# Designing a nanobody against an Anaerococcus GNAT family N-acetyltransferase

How do you cover a surface that mixes greasy aromatic rings with acidic and basic side chains? Burying the rings can pay, but any polar group buried alongside them needs a partner to replace its water. That was the problem posed by this site on a GNAT family N-acetyltransferase from Anaerococcus, possibly a single domain of the protein. The structures and binding effects below may look plausible, but all were computed and none measured.

Target: MYRQENPRIYIEKINRQTAMDLKYWGKFEDPRLSGYNYGDLSDFEINFWYNSVSTPRKRYFAVKKSEDDRFIGFLGLKNYNPLTKRSKLGIVFDPNYVSDGFGYEAMNQFLDYYFIVLKFKEMLLEVNLFNERAINLYKKLGFKECGYTSEIFENQKIDVDERYFEKKHDIIYSKILIMNLKKDDYYEL

Starting nanobody (VHH): QVQLQESGGGSVQPGGSLTLSCAASGYGASFLNRGWFRQAPGKENEGVAAIDSEDDKATYADSVKGRFTISRDNAKDTVYLRMNSLKPEDTAIYYCASDSSGVRPRLDFEYWGQGTQVTVSS

Predicted complex (target, then binder):
Amino acid sequence: MYRQENPRIYIEKINRQTAMDLKYWGKFEDPRLSGYNYGDLSDFEINFWYNSVSTPRKRYFAVKKSEDDRFIGFLGLKNYNPLTKRSKLGIVFDPNYVSDGFGYEAMNQFLDYYFIVLKFKEMLLEVNLFNERAINLYKKLGFKECGYTSEIFENQKIDVDERYFEKKHDIIYSKILIMNLKKDDYYEL
Amino acid sequence: QVQLQESGGGSVQPGGSLTLSCAASGYGASFLNRGWFRQAPGKENEGVAAIDSEDDKATYADSVKGRFTISRDNAKDTVYLRMNSLKPEDTAIYYCASDSSGVRPRLDFEYWGQGTQVTVSS
């Protein structure tokens, strides 16, 4: 059982006011991570994003710093399925906060909520193969590789590294790792 | 691979109405979100309206709320922008756009049409 007496972060359901703070997030310089640069979004695009994550099939949460309530990340459950007790994780942090262990702390708090409070049995995720830092985080949390896929990559102007991408008919596809975590496996760590 | 074609632009008097259409083609086009953006002379591109592909939930810029309506015809992969109570400040080139899919993308709009002119003048 993971426990921290004075946690550095807390998690709450996201609201529109918090979502508008995405505009103050930092920026990744790596062009492969440009799709995570939420700070580049206009007010219109942020409102569209918030509306799109507030649907019945999704559950999104803000990660905030305990000391100043700063919005530093979000977690989302997609394909939210209360009958099968499975969903797909999305997780994004403000680029200014990615190196401080906040992802690991947030995920441990969230997984307790997910497995114990929501009583879900399995969490799935998809991660770009190039994102080795995220993959290492997921493995540290106990996620296991369970499949591969590919999708059209959002940045078509990158240099293609065939370890992580493939180009078919002038379209760049990202190689994607599918991972899962089951409740029983998480608590047996 | 997704191709977007706008139509329905033109000239109207203030208070008039126009409906813009955005037809999409290509595999999976019906699963992508669509939006309308506009650029007036000397101004930056701005978002006008967008519609979520999963539940048809619409988002509008404050400047057009109550006057513009975005809708989708899934059978034709076509998105519409009905513009009522048009004002001279609505004069712009209107672009249809769709997002792209990805593992952790920002929901920004990657594919763009060629644009259609809307002019509101007396």

Numbering runs sequentially along each chain, with no antibody scheme. In the starting model, the binder's N33, A50, T59, L107 and F109 surrounded the target's helical F48, while binder F37 and A50 met target F44. CDR3 also reached the target's Y36, Y38 and I176. A script chose the changes, and each mutant was built on and compared with the running best.

## 1. F109Y

Against the target, F109Y made for a worse predicted binder. The original CDR3 phenylalanine had rested against target F48, and the mutant could not be placed reliably. Tyrosine adds only a hydroxyl, which may have lacked room or a hydrogen-bond partner there.

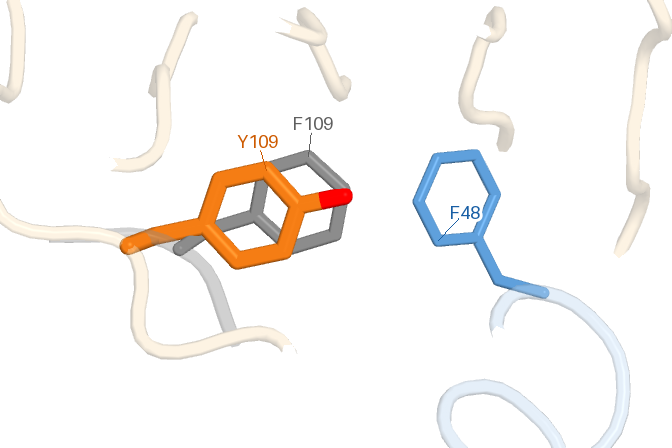
F109Y beside target F48, with the old side chain gray, the new one orange and target residues blue. Dashes in these pictures mark polar contacts in a single prediction; a bond that most other predictions lack is treated as absent in the text.

## 2. L107A

For the L107A variant, the interface was predicted to bind worse. This CDR3 leucine had also leaned on target F48, and with alanine no dependable pose emerged. A lone methyl probably left too much of the ring uncovered.

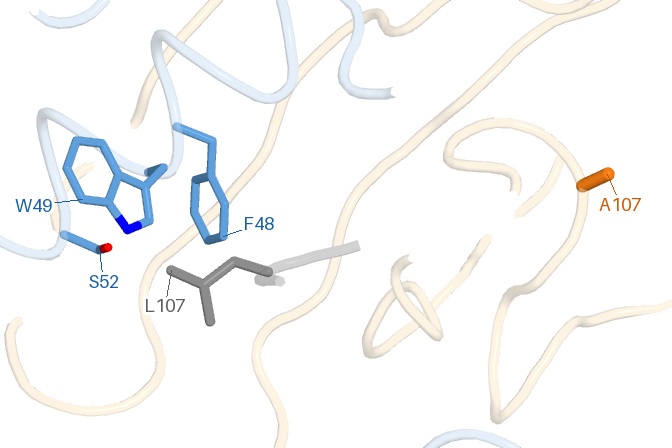
L107A overlaid on the earlier pose, near target F48, W49 and S52.

## 3. L107S

With L107S, the binder was expected to bind worse. Again, a defined leucine contact with target F48 gave way to an uncertain complex. Serine is polar and alanine is not, but both are small, so lost hydrophobic bulk was the simplest shared explanation.

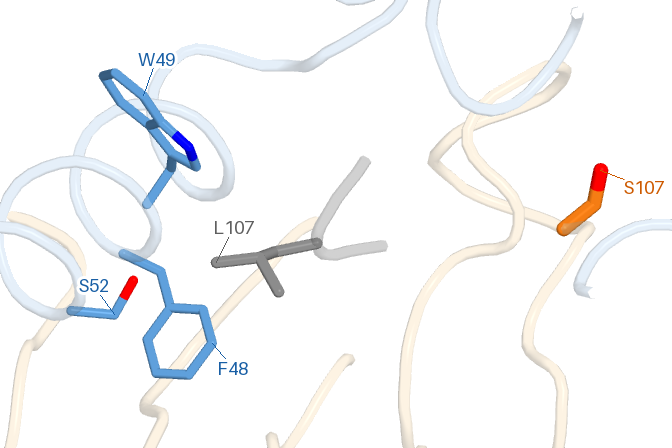
L107S overlaid on the earlier pose, with target F48, W49 and S52.

## 4. P105L

P105L made for an essentially unchanged binder in the prediction and was not kept. The CDR3 proline had made a backbone hydrogen bond to target Y38. Leucine only grazed target Y38, W49, F74 and K78, and binder R106 lost its contact with target L41. Proline seemed dispensable, though a larger hydrophobe offered no net gain.

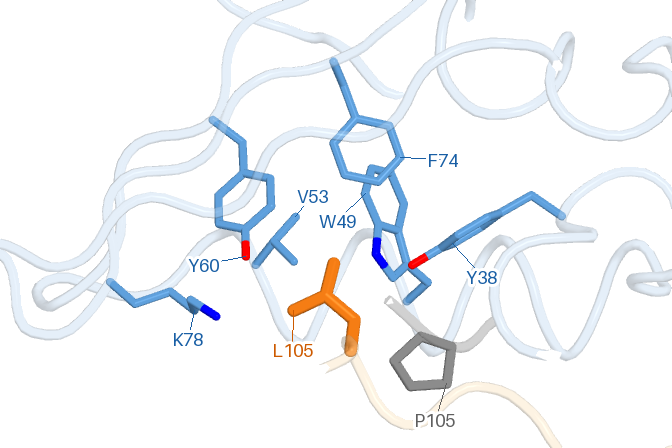
P105L near target Y38, W49, F74 and K78, with the old binder laid onto the new pose.

## 5. A58N

The A58N interface was predicted to bind worse, though with some doubt. This CDR2 alanine had only brushed target N51, and the mutant gave no trustworthy pose. So faint a contact did not explain the result.

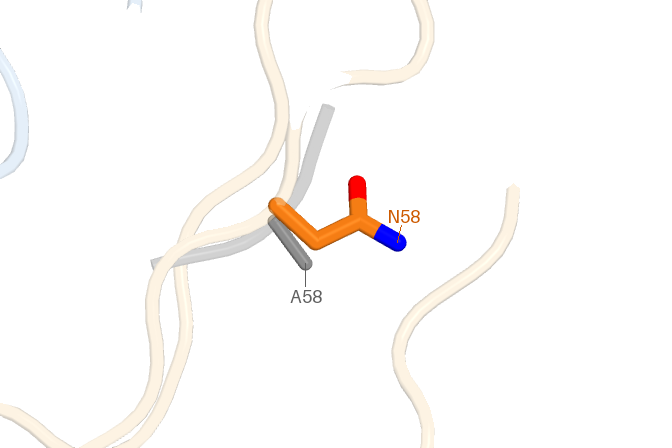
A58N, with no target residue close enough to be drawn.

## 6. T59V

Once T59V was made, the binder was predicted to bind worse. The CDR2 threonine had lain against target N47 and F48 and hydrogen-bonded to N51, whereas the valine mutant's position was uncertain. Valine has nearly the same shape, with a methyl replacing the hydroxyl, which suggested that the polar group mattered.

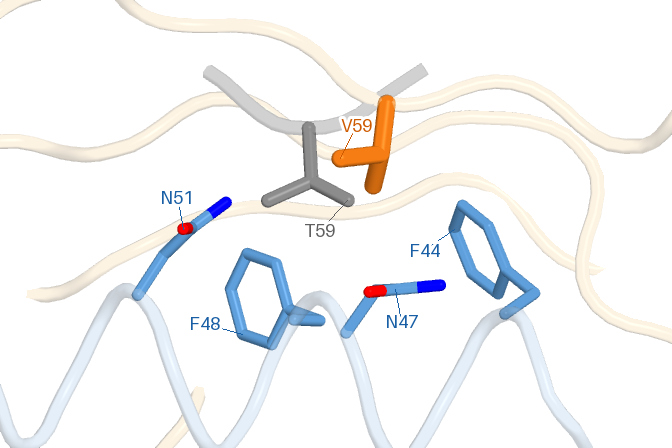
T59V among target F44, N47, F48 and N51.

## 7. S101T

S101T made for a worse binder in the model. The CDR3 serine had made glancing contact with target I152 and E154, and threonine yielded no reliable complex. Its branch might have crowded the loop, but the contacts did not settle that. The starting design remained the running best.

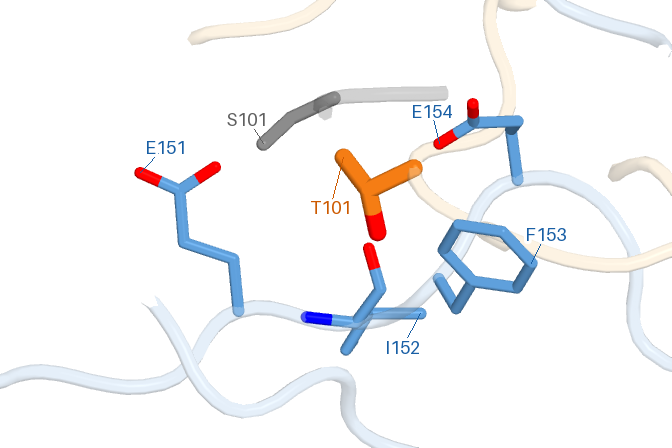
S101T overlaid on the earlier pose, beside target E151, I152, F153 and E154.

## 8. K57I

For K57I, the interface was predicted to bind far better, and this mutant became the running best. The CDR2 lysine had touched target N51. Isoleucine kept that contact and added target T55, while over in CDR3, binder V103 gained a backbone hydrogen bond to target E151.

A compact hydrophobe can sit against the carbon atoms of polar residues without the cost of stripping water from a charge. Removing the lysine may also have eased the approach to the target's basic R57 and K58.

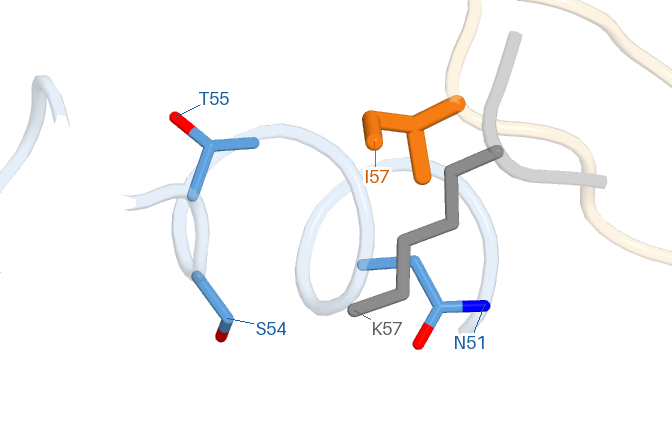
K57I next to target N51, S54 and T55.

## 9. Y27Q

With Y27Q, the binder was expected to bind about equally well, so the change was not retained. The CDR1 tyrosine had skimmed target I171, while glutamine lay against target I152 and hydrogen-bonded to Y173. More convincing contacts did not improve the prediction, perhaps because the new bond merely replaced one with water.

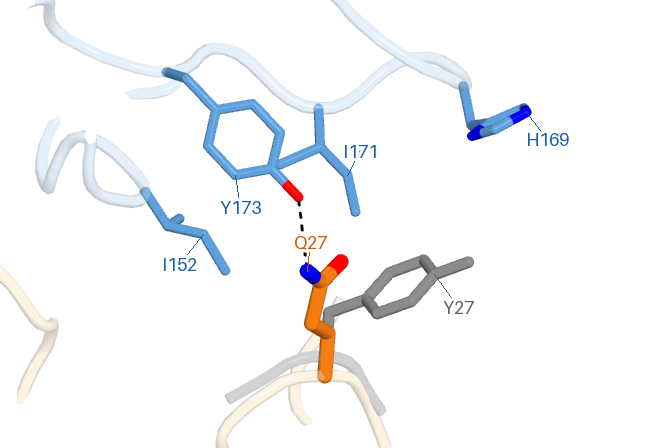
Y27Q near target I152, H169, I171 and Y173.

## 10. S101D

S101D made for a worse predicted binder. Serine had lightly touched target I152, F153 and E154, and aspartate kept only the brush with I152. A carboxylate could have been unwelcome near the target's acidic E151 and E154. Binder D55 gained a salt bridge to target R57, but that did not make up the loss.

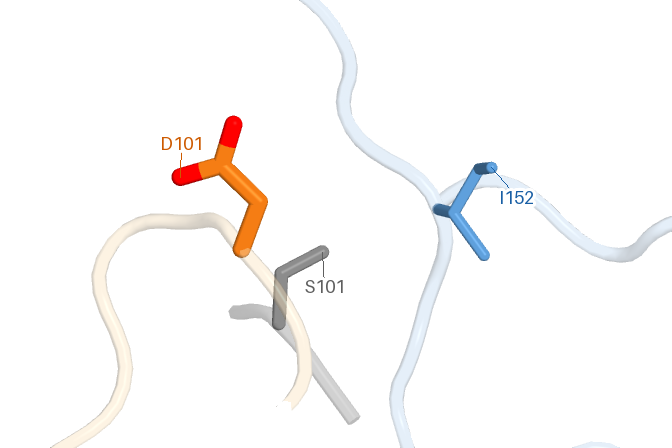
S101D beside target I152.

## 11. S101G

The S101G interface was predicted to bind far worse. Serine's light contacts with target I152, F153 and E154 gave way to a complex that could not be modelled with confidence. Since a branched, a charged and an absent side chain all did worse, serine may have helped set the shape of CDR3, with glycine leaving it too flexible. The contacts alone did not explain so large an effect.

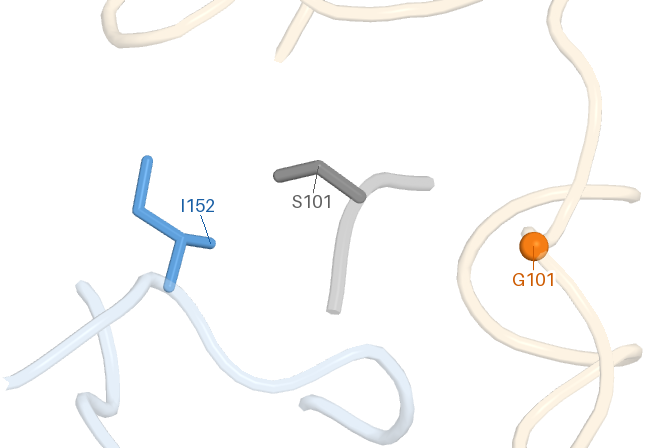
S101G overlaid on the earlier pose, next to target I152.

## 12. D108R

With D108R, the binder was predicted to bind better, and the change joined K57I in the running best. The CDR3 aspartate had sat at the fringe of target L41 and E45. Arginine stretched along target D40 and L41 and hydrogen-bonded to the D40 backbone. Binder Y27 also settled against target I152, and binder F109 gained a backbone hydrogen bond to target E45.

Reversing the charge plausibly turned repulsion from this acidic patch into attraction, while the longer side chain offered more surface for packing.

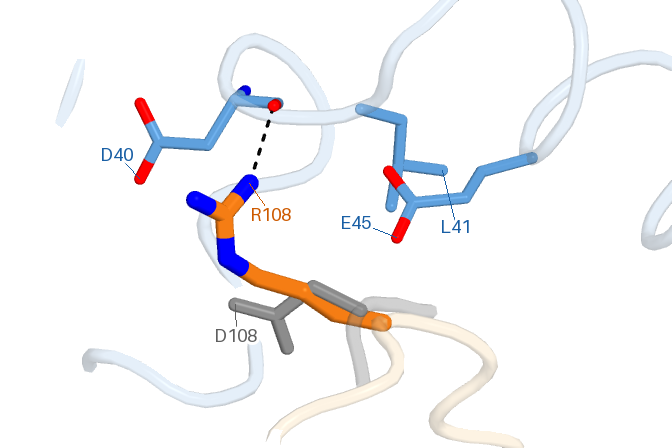
D108R with target D40, L41 and E45.

## 13. P105R

P105R made for a better predicted binder and was carried forward. Arginine gave up the proline's backbone hydrogen bond to target Y38 and only grazed that residue. The gains came nearby: binder S101 closed against target I152, and binder R104 hydrogen-bonded to the backbone of target E126, although it also approached the like-charged target K78.

The benefit therefore looked indirect. Leucine had removed the proline without helping, albeit in an earlier background, so arginine's charge or its particular effect on the loop may have mattered.

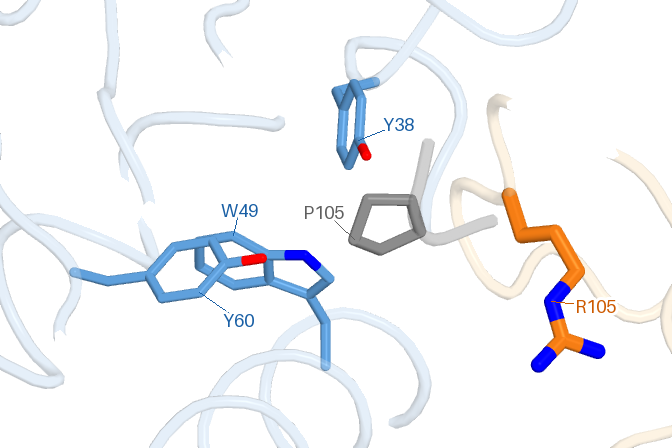
P105R near target Y38, W49 and Y60.

## 14. R108V

For R108V, the interface was predicted to bind worse, and arginine stayed. By then it lay along target D40 and L41 and formed salt bridges with D40 and E45, whereas valine held no lasting contact. Binder L107 picked up target Y38 and L41, but binder R104 lost its hydrogen bonds to target Y36 and E126, along with its closeness to K78. This suggested that arginine contributed more than just the removal of the original acid.

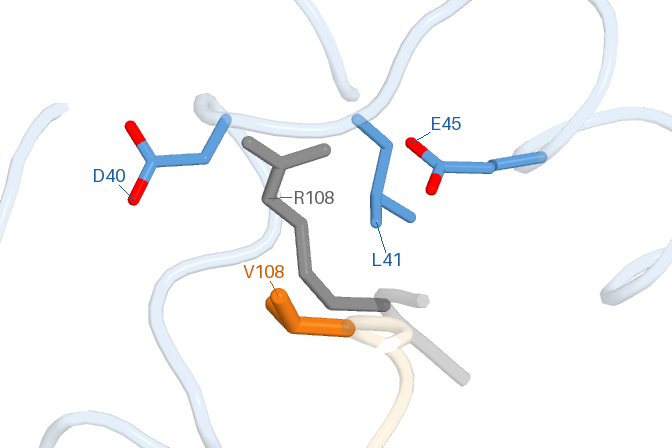
R108V facing target D40, L41 and E45.

## 15. D52F

With D52F, the binder was expected to bind worse, so the aspartate was kept. This CDR2 residue had touched target F48, and phenylalanine reached both F48 and target S52. Binder R106 regained target L41, but S101 lost target I152, and R104 lost both its packing and its hydrogen bond with target Y36. The bulky ring may have shifted the binder, gaining locally at the expense of CDR3.

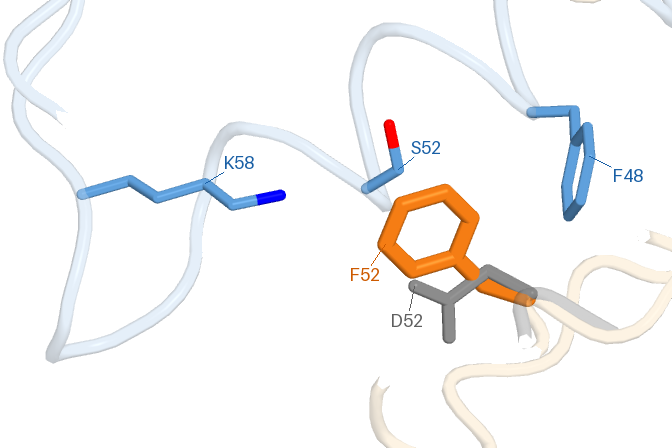
D52F beside target F48, S52 and K58.

## 16. V103I

V103I made for a practically unchanged binder in the prediction and was not adopted. Both side chains at this CDR3 position rested against target E151 and I176, so the extra carbon found no new partner. Binder R108 lost its packing against target D40, with little apparent consequence.

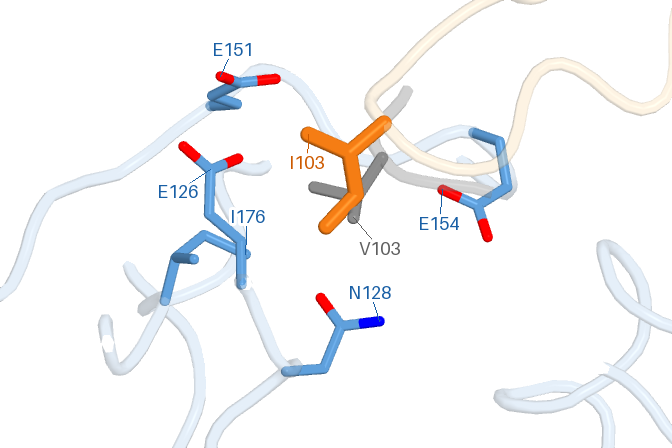
V103I among target E126, N128, E151, E154 and I176.

## What this target wants

The overall best design carried K57I, D108R and P105R. It was predicted to bind far better than the start, with a confidently modelled interface.

Final nanobody: QVQLQESGGGSVQPGGSLTLSCAASGYGASFLNRGWFRQAPGKENEGVAAIDSEDDIATYADSVKGRFTISRDNAKDTVYLRMNSLKPEDTAIYYCASDSSGVRRRLRFEYWGQGTQVTVSS

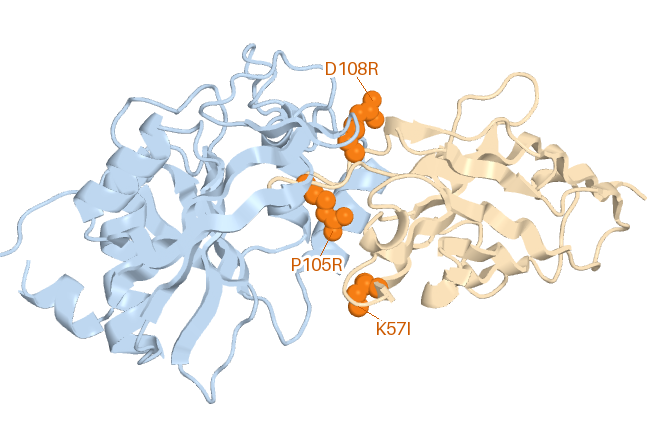
The final complex, with the target pale blue, the binder pale orange and the changed side chains as orange spheres.

The predictions favored a hydrophobic center around target F44, F48 and W49, covered by binder F37, A50, L107 and F109. Position 107 needed leucine's bulk, and 109 preferred a ring without a hydroxyl. Along the same helix, binder T59 supplied a hydrogen bond to target N51, and isoleucine at 57 suited the N51 to T55 stretch far better than lysine.

Around that center, the models favored complementary charges. Binder R108 paired with target D40 and E45, and R106 with D40, while binder E54 and D55 paired with target K58 and R57, respectively. Of these, only 108 was tested directly. Arginine was also preferred at 105, apparently for indirect reasons, and serine at 101, beside target I152. Positions 27 and 103 tolerated the alternatives tried.

The predictions argued against shrinking L107, adding a hydroxyl at 109, removing the one at 59, replacing S101, placing an acid or a short hydrophobe at 108, or putting a bulky ring at 52. Less certainly, they disfavored asparagine at 58. Extra contact at a changed residue was not enough on its own, and each change had to be judged across the whole interface.